Mutating an antibody against an SSI family proteinase inhibitor

The target was an SSI family serine proteinase inhibitor from Actinomycetes: MIGVLLLALLSGSQSETEAGSYDLSITTEAGLEKRATLTCRPTGGMHPEARAACRQLVKARGDIAAIPPADGVCTTEYAPVTLRAFGLWNGTEKEFEGIFSNQCVANRQTGGHVFNF

The starting binder was an antibody Fv: VH: EVQLVESGAEVKKPGASVKVSCKASGYTFTSSLITWVRQAPGQGLEWMGWIVDGKGFTNYAQRLQGRVTMTTDTSTSTAYMELRSLRSDDTAVYYCARRPVYSSSDIGTRKYPWGQGTLVTVSS VL: DIQMTQSPSSLSASVGDRVTITCRASQSVSSALNWYQQKPGKAPKLLISAARYLRSGVPSRFSGSGSGTDFTLTISSLQPDDFATYYCQQYLAAPRTFGQGTKLEIK

A model of the two together, with the target as the first chain:
């Protein structure tokens, strides 16, 4: 009988649910570009690792710069890349940009999943 | 509030070198990307290159490659741009600009400070 | 290098006019485009990033649009404070080239 009470409780928790979407790019120094799209809650987009990427993003409250670096070793090869993301997280427009000495470093520093495409 | 203060105006002869400094003040920030842009009198803006603060790698405009060196001193939060083999067409105001190497934010909310500009005049 | 071409090079307009400045890239820069305003003797001021996003503190009469190769800066109702030179800059690839500038003068 108490459906109104359940809706009220769910309304409170729903306002804090982490969800969003990002358009992602990896660009070389010459301007060659790889793109992916990512949605979280529900998980989707044109992204080969959407589930793992979304787990990291949800934990970081959509803040790509707050995702902990992945473990691992990268070569010292100098082939700089720029990572970019533009999207919505909890209804707020977000931007990310990062410049790294090579793609391995870029991927590791951003958690190993969001920009692994 | 982060501010960038550049060194004073310089007058140089052709063939000399100039080294412009760009000192950051304000609260501590993470690794910085320092960009140098110049503007000849009455002309537009020209991107010269950038350096990552600390152990930074650099990226220079091709037409300046071989004549420009950018460095940083992390302990004093100061960036340097040295231009060698000066020519009269290097006469310009030289600006530094700073942003984080990487960041997430609400779109449009970060401010990326510029220095006040350093006039370098190259004349015989 | 990606060349950025602005049009027009200069423009005279009256207070209250709608002003449009265009910027064309020699190849696609996606949405990686900045618009700057520069007043004489001052450093450039970033107005718009990612083609359309207004920076904090910039008046809402400024707007940007476009993607790929064609971009537009619009001032919906020109004010005396808007008389300046405007530059686009692509930041997709190094060198992060600027357009040649558009000088906006008040009639």
């Amino acid at each position: 009988m108490i459906g109104v009470l359940l809706l009220a409780l769910l309304s409170g928790s729903q306002s804090e649910t982490e969800a969003g979407s990002y358009d992602l790019s990896i660009t070389t120094e010459a301007g060659l570009e790889k793109r992916a799209t990512l949605t979280c809650r529900p998980t989707g987009g044109m992204h080969p690792e959407a589930r793992a990427a979304c787990r990291q993003l949800v934990k970081a409250r959509g803040d790509i710069a707050a995702i902990p670096p992945a473990d691992g070793v990268c070569t010292t090869e100098y082939a700089p890349v720029t990572l970019r993301a533009f999207g919505l997280w909890n209804g707020t427009e977000k931007e990310f940009e990062g410049i790294f000495s090579n793609q391995c470093v870029a991927n590791r520093q951003t958690g190993g999943h969001v920009f692994n495409f | 509030e982060v501010q960038l203060v550049e060194s004073g105006a310089e007058v140089k002869k052709p063939g000399a070198s100039v080294k412009v400094s760009c000192k950051a003040s304000g609260y501590t920030f993470t690794s910085s990307l320092i960009t140098w842009v110049r503007q000849a009198p009455g002309q537009g803006l020209e991107w010269m290159g950038w350096i990552v603060d600390g152990k930074g790698f650099t990226n220079y405009a091709q037409r300046l490659q071989g004549r420009v060196t950018m460095t940083t001193d992390t302990s004093t939060s100061t960036a340097y741009m040295e231009l060698r083999s000066l020519r009269s067409d290097d006469t310009a105001v030289y600006y530094c600009a700073r942003r984080p190497v990487y960041s997430s934010s609400d779109i449009g909310t970060r401010k990326y400070p510029w220095g006040q500009g350093t006039l370098v005049t190259v004349s015989s | 290098d990606i060349q950025m071409t602005q049009s027009p090079s200069s423009l005279s307009a009256s207070v209250g006019d709608r002003v449009t400045i265009t910027c064309r890239a020699s190849q696609s820069v996606s949405s990686a485009l900045n618009w700057y305003q520069q007043k004489p003797g001052k450093a450039p001021k970033l107005l718009i990033s990612a083609a359309r996003y207004l920076r904090s503190g910039v008046p809402s009469r400024f707007s940007g649009s476009g993607s790929g190769t064609d971009f537009t800066l619009t001032i919906s109702s020109l004010q005396p404070d808007d008389f300046a030179t405007y530059y686009c800059q692509q930041y997709l690839a190094a060198p992060r080239t600027f357009g040649q500038g558009t000088k906006l003068e008040i009639k």

The site lay mostly on target strands, where charged residues such as Arg84, Lys94 and Glu95 mixed with hydrophobic Phe86, Phe96 and Ile99. The antibody's CDR-H3 loop paired backbone to backbone with the strand from Glu93 to Ile99, while CDR-H2 reached the loop residues Glu29 and Tyr78.

Antibody residues are marked HC (heavy chain) or LC (light chain), and unmarked residues are the target's. Numbering is sequential along each chain. None of these antibodies was made or assayed, so all structures and binding effects are predictions.

The first mutant combined HC Tyr112Leu, LC Arg52Val and LC Arg55Asn, and scored below the starting design. LC Arg55 in CDR-L2 had formed a salt bridge with Glu95 that asparagine did not replace, while the other two positions had little or no contact. HC Arg110 gained bridges to Glu95 and Glu97, apparently without making up the loss.

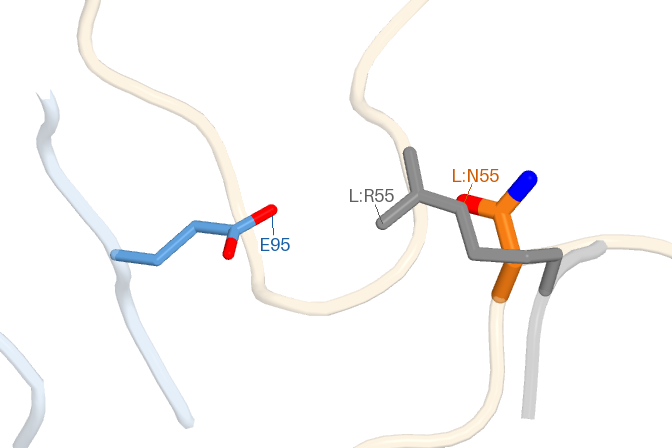
LC Arg55Asn beside Glu95, with the old side chain gray, the new one orange and the target blue. Dashes in these pictures mark polar contacts in a single prediction; the text counts only contacts that most of the models share.

HC Asp106Leu in CDR-H3 was predicted to impair binding. Leucine still lay against Thr92, but merely packed against Lys94 where aspartate had formed a salt bridge. That lysine seemed to prefer a polar partner.

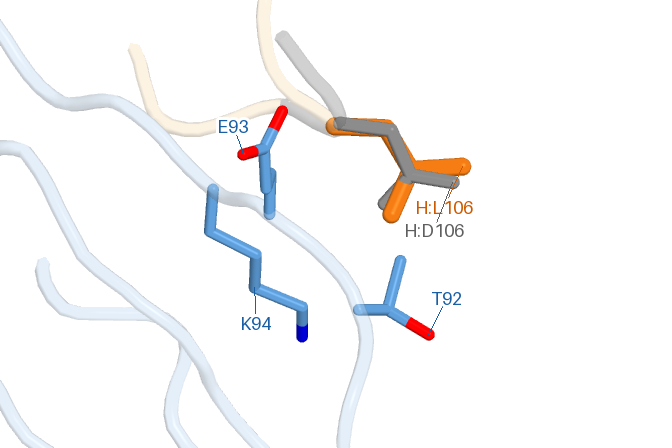
HC Asp106Leu with Thr92, Glu93 and Lys94.

Together, HC Phe57Ile, HC Ser104Asp and HC Ile107Tyr scored far below the start, and the complex could not be modelled reliably. Originally, HC Phe57 had covered Tyr78 and Ile99 through Ser101, HC Ser104 had hydrogen-bonded to Asp63, and HC Ile107 had lain along Glu93 to Glu95. An acid beside Asp63 may have been repelled, but any of the three could have been responsible.

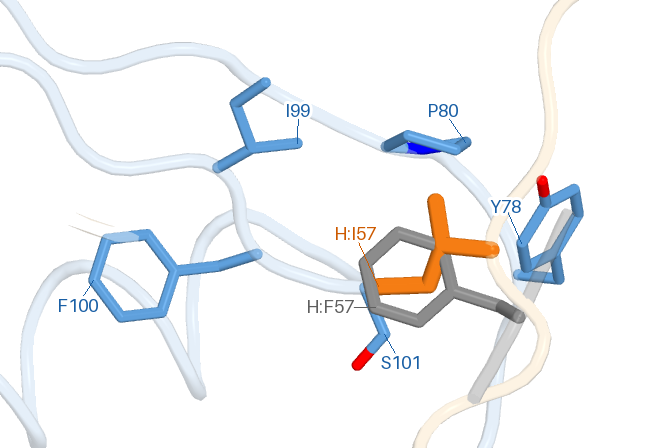
HC Phe57Ile with Tyr78, Ile99, Phe100 and Ser101.

The framework mutation LC Ser49His left predicted binding about unchanged and was not kept. Serine had only grazed Glu95. Histidine reached Phe86, and HC Ser105 gained a hydrogen bond to Glu95, with no clear benefit.

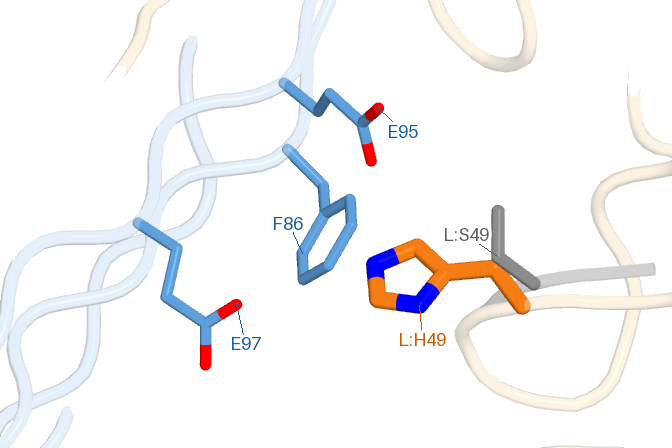
LC Ser49His with Phe86, Glu95 and Glu97.

HC Arg110Ile was predicted to stabilize the complex and became the running best. This CDR-H3 arginine had held no lasting contact, whereas isoleucine rested against Glu95, plausibly using the glutamate's nonpolar stem. Elsewhere, HC Trp50 traded Ile99 for Glu29, and LC Arg96 gained a salt bridge to Glu29.

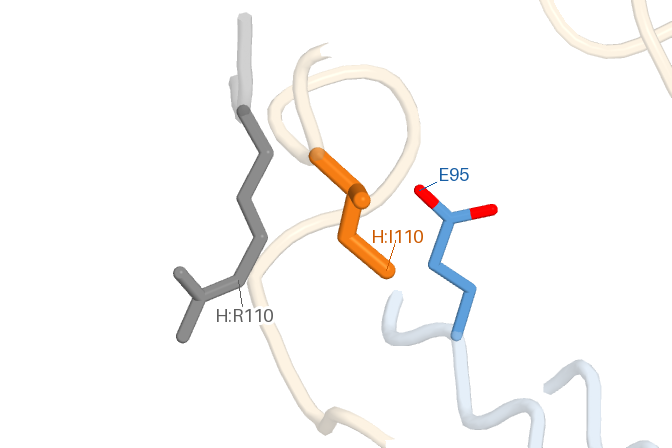
HC Arg110Ile beside Glu95.

Adding HC Asn59Arg, LC Arg55Phe and LC Ala93Leu was predicted to impair binding severely. HC Arg59 replaced a hydrogen bond to Glu29 with a salt bridge, LC Phe55 gave up the bridge to Glu95, and LC Leu93 settled against Gly31. The lost bridge was one suspect, though this mutant could not separate the effects.

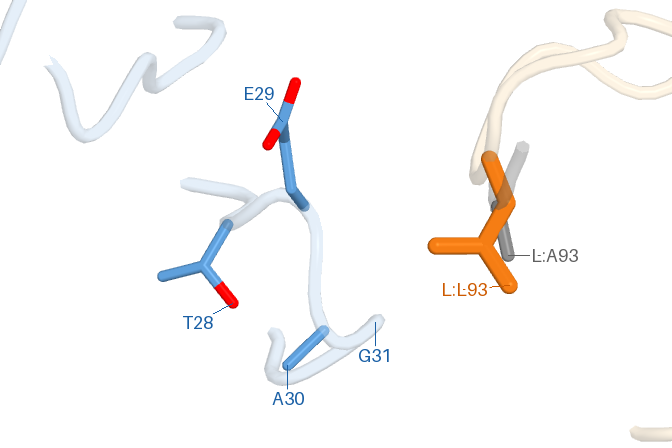
LC Ala93Leu with Thr28 through Gly31.

HC Tyr102Gln scored above the running best and was carried forward. In CDR-H3, the tyrosine had touched Ala65, Phe96 and Phe100, while glutamine touched Phe96 and Gly98. A slimmer, flexible side chain may have fitted more easily beside the paired strands, although the contacts alone did not explain the gain.

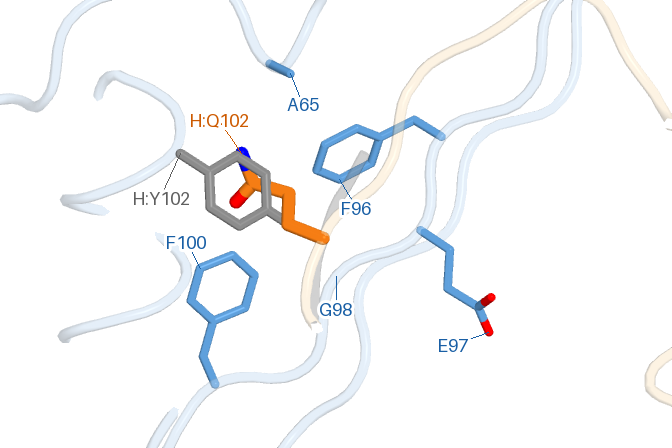
HC Tyr102Gln with Ala65, Phe96, Gly98 and Phe100.

In CDR-H2, HC Asn59Thr was predicted to destabilize the complex. Threonine kept the hydrogen bond to Glu29 and added one to Tyr78. However, LC Arg96 lost its bridge to Glu29 and HC Gln102 moved from Gly98 to Phe100, so the cost may have arisen among the surrounding contacts.

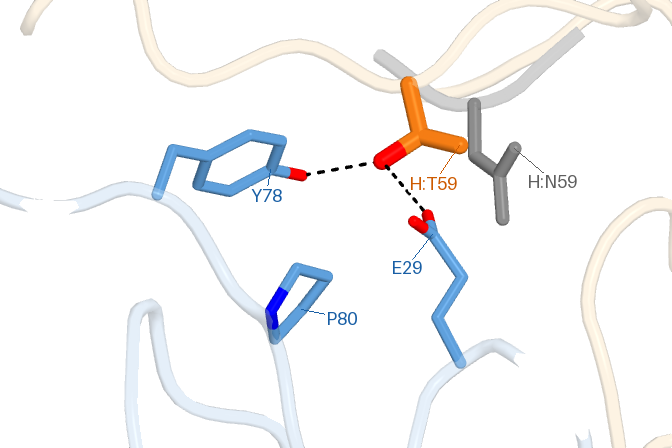
HC Asn59Thr with Glu29, Tyr78 and Pro80.

The HC Ile107Gln mutant scored far below the running best. Isoleucine had nestled against Phe86, Glu93 and Glu95 while its backbone bonded to Glu93. With glutamine, the antibody shifted on the target and this residue only brushed Ala65, suggesting that a nonpolar side chain helped anchor the loop.

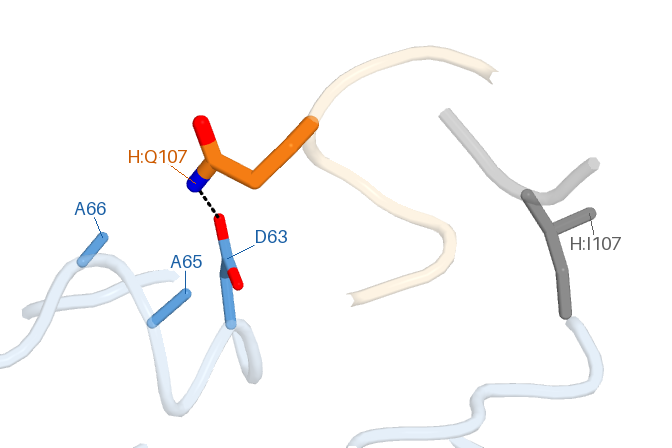
HC Ile107Gln with Asp63, Ala65 and Ala66, the old binder overlaid on the new pose.

LC Ala93Asp in CDR-L3 was predicted to destabilize the complex greatly. Alanine had sat lightly against Glu29, Ala30 and Gly31. The mutant had no trustworthy placement, so repulsion from Glu29 remained only a plausible explanation.

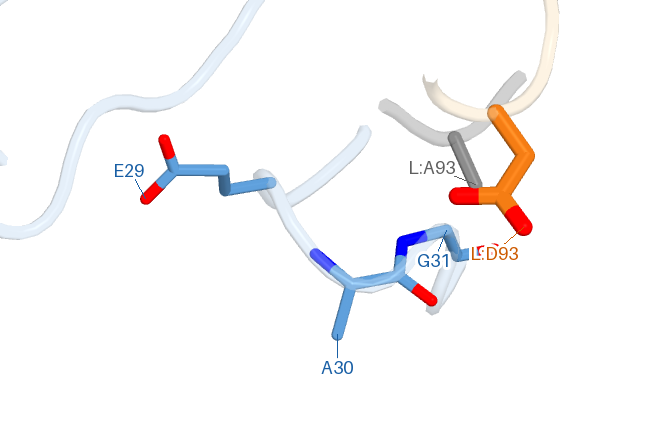
LC Ala93Asp with Glu29, Ala30 and Gly31.

With HC Ser105Asp, predicted binding was badly impaired. The backbone bond to Glu95 survived and HC Gln102 gained contact with Phe100, so the contacts offered no clear cause. Extra negative charge beside an acidic strand may have been the problem.

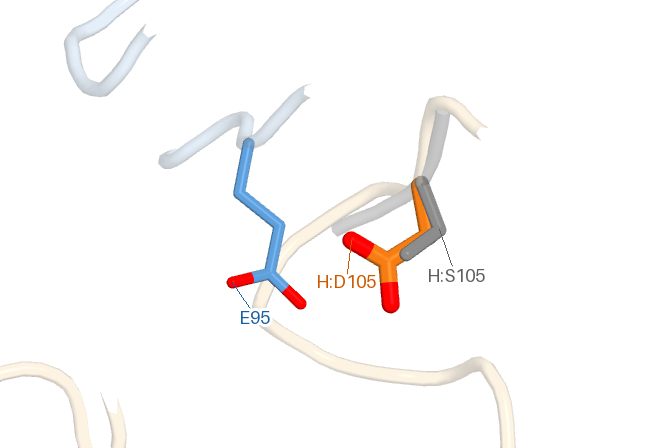
HC Ser105Asp beside Glu95.

LC Ala94Ser scored about level with the running best and was set aside. This CDR-L3 residue kept its backbone bond to Glu29 and added packing and a side-chain hydrogen bond there. Such bonds often gain little because they replace bonds to water.

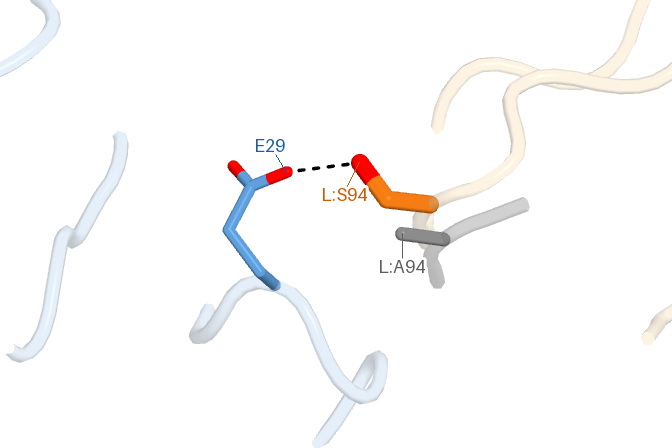
LC Ala94Ser beside Glu29.

On its own, HC Asn59Arg scored far below the running best. It again exchanged the hydrogen bond to Glu29 for a salt bridge, which looked favorable, but arginine may have been too bulky to fit comfortably. This mutation could therefore have explained much of the loss in the earlier triple mutant that contained it.

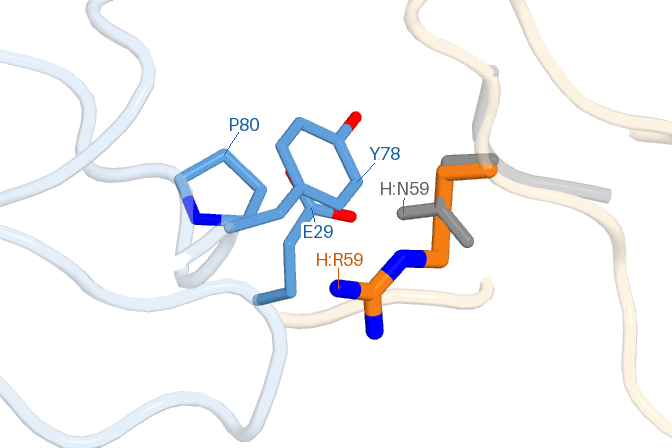
HC Asn59Arg with Glu29, Tyr78 and Pro80.

The combination of HC Ile107Val, LC Ala32Phe and LC Ala94Leu was predicted to improve binding and became the running best. Valine, branched and nonpolar like isoleucine, kept the backbone bond to Glu93 and lay along Glu93 to Glu95, but no longer reached Phe86. In CDR-L1, LC Phe32 met Arg84 and Phe86, both good partners for an aromatic ring, where alanine had made no stable contact. LC Leu94 added packing against Glu29, while LC Arg96 lost its bridge to that residue. The new packing probably helped, though no single mutation could be credited.

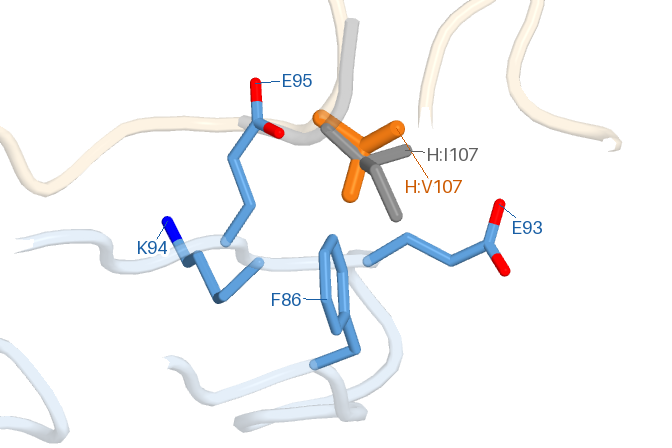
HC Ile107Val with Phe86, Glu93, Lys94 and Glu95.

LC Tyr91Asp in CDR-L3 made little difference to predicted stability and was not adopted. Packing against Arg84 became a salt bridge, with the backbone bond intact. Any gain may have been offset, as HC Arg99 came near the similarly charged Arg84, and HC Thr58 and HC Asn59 lost their hydrogen bonds to Tyr78 and Glu29.

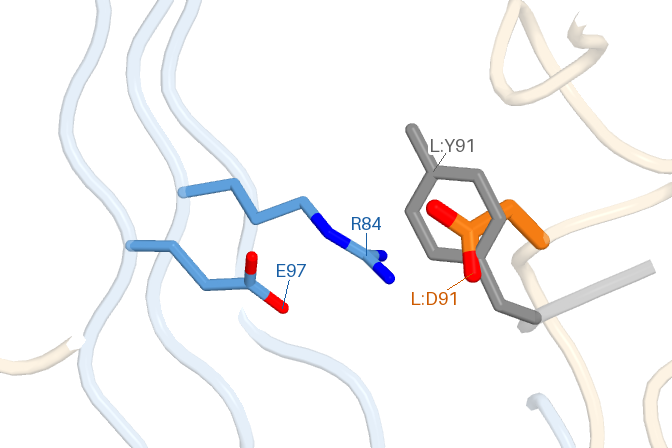
LC Tyr91Asp with Arg84 and Glu97.

HC Asp106Asn scored roughly even with the running best, which stayed in place. The salt bridge to Lys94 became a hydrogen bond, and HC Thr58 lost its backbone bond to Tyr78. Taken with the leucine result, this suggested that polarity mattered here more than charge.

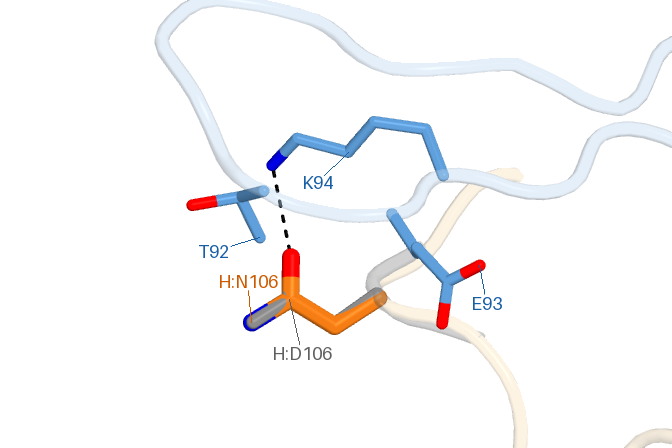
HC Asp106Asn with Thr92, Glu93 and Lys94.

HC Phe57Leu, HC Ser104Asp and LC Tyr53Phe were jointly predicted to destabilize the complex sharply. HC Leu57 and LC Phe53 kept the old packing partners and added Phe100 and Glu93, respectively. HC Asp104, however, lost Asp63 and Ala65, and CDR-H3 lost backbone pairing with Glu95, Glu97 and Ile99. Both mutants containing HC Ser104Asp had fared very poorly, consistent with repulsion from Asp63, but it was never tried alone.

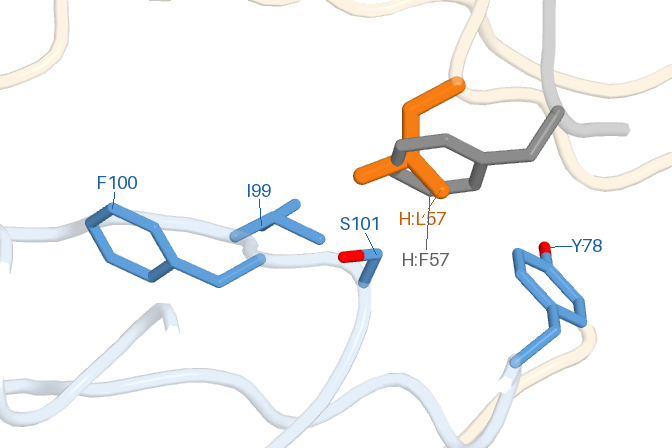
HC Phe57Leu with Tyr78, Ile99, Phe100 and Ser101.

The best design overall carried HC Tyr102Gln, HC Ile107Val, HC Arg110Ile, LC Ala32Phe and LC Ala94Leu. It scored far above the start, with a confidently predicted interface: VH: EVQLVESGAEVKKPGASVKVSCKASGYTFTSSLITWVRQAPGQGLEWMGWIVDGKGFTNYAQRLQGRVTMTTDTSTSTAYMELRSLRSDDTAVYYCARRPVQSSSDVGTIKYPWGQGTLVTVSS VL: DIQMTQSPSSLSASVGDRVTITCRASQSVSSFLNWYQQKPGKAPKLLISAARYLRSGVPSRFSGSGSGTDFTLTISSLQPDDFATYYCQQYLALPRTFGQGTKLEIK

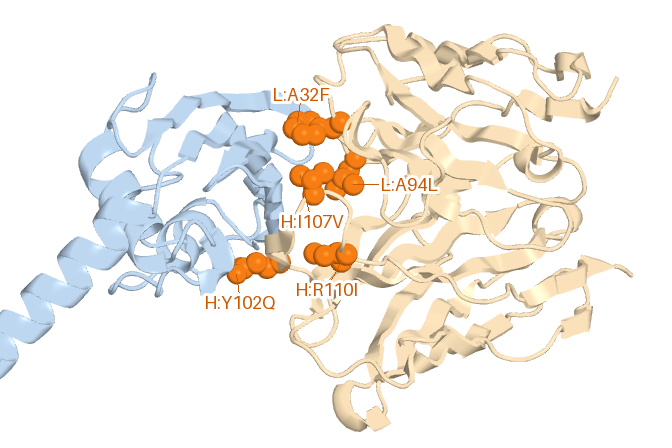
The final complex, with the target pale blue, the binder pale orange and the mutated side chains as orange spheres.

Against this target, the predictions favored CDR-H3 backbone pairing along Glu93 to Ile99, supported by a branched nonpolar residue at HC 107, isoleucine at HC 110 and glutamine at HC 102. They also favored a polar partner for Lys94 at HC 106, and asparagine over threonine or arginine at HC 59, facing Glu29. Phenylalanine at LC 32 against Arg84 and Phe86 and leucine at LC 94 against Glu29 were favored as a set with HC Val107. HC Phe57 against Tyr78 and Ile99, HC Ser104 beside Asp63 and LC Arg55 opposite Glu95 looked worth keeping, though each was changed only in combination.

The changes to avoid were new acids near the target's own, at HC 105, LC 93 and probably HC 104, along with glutamine at HC 107. An extra hydrogen bond or salt bridge was no guarantee of better predicted binding.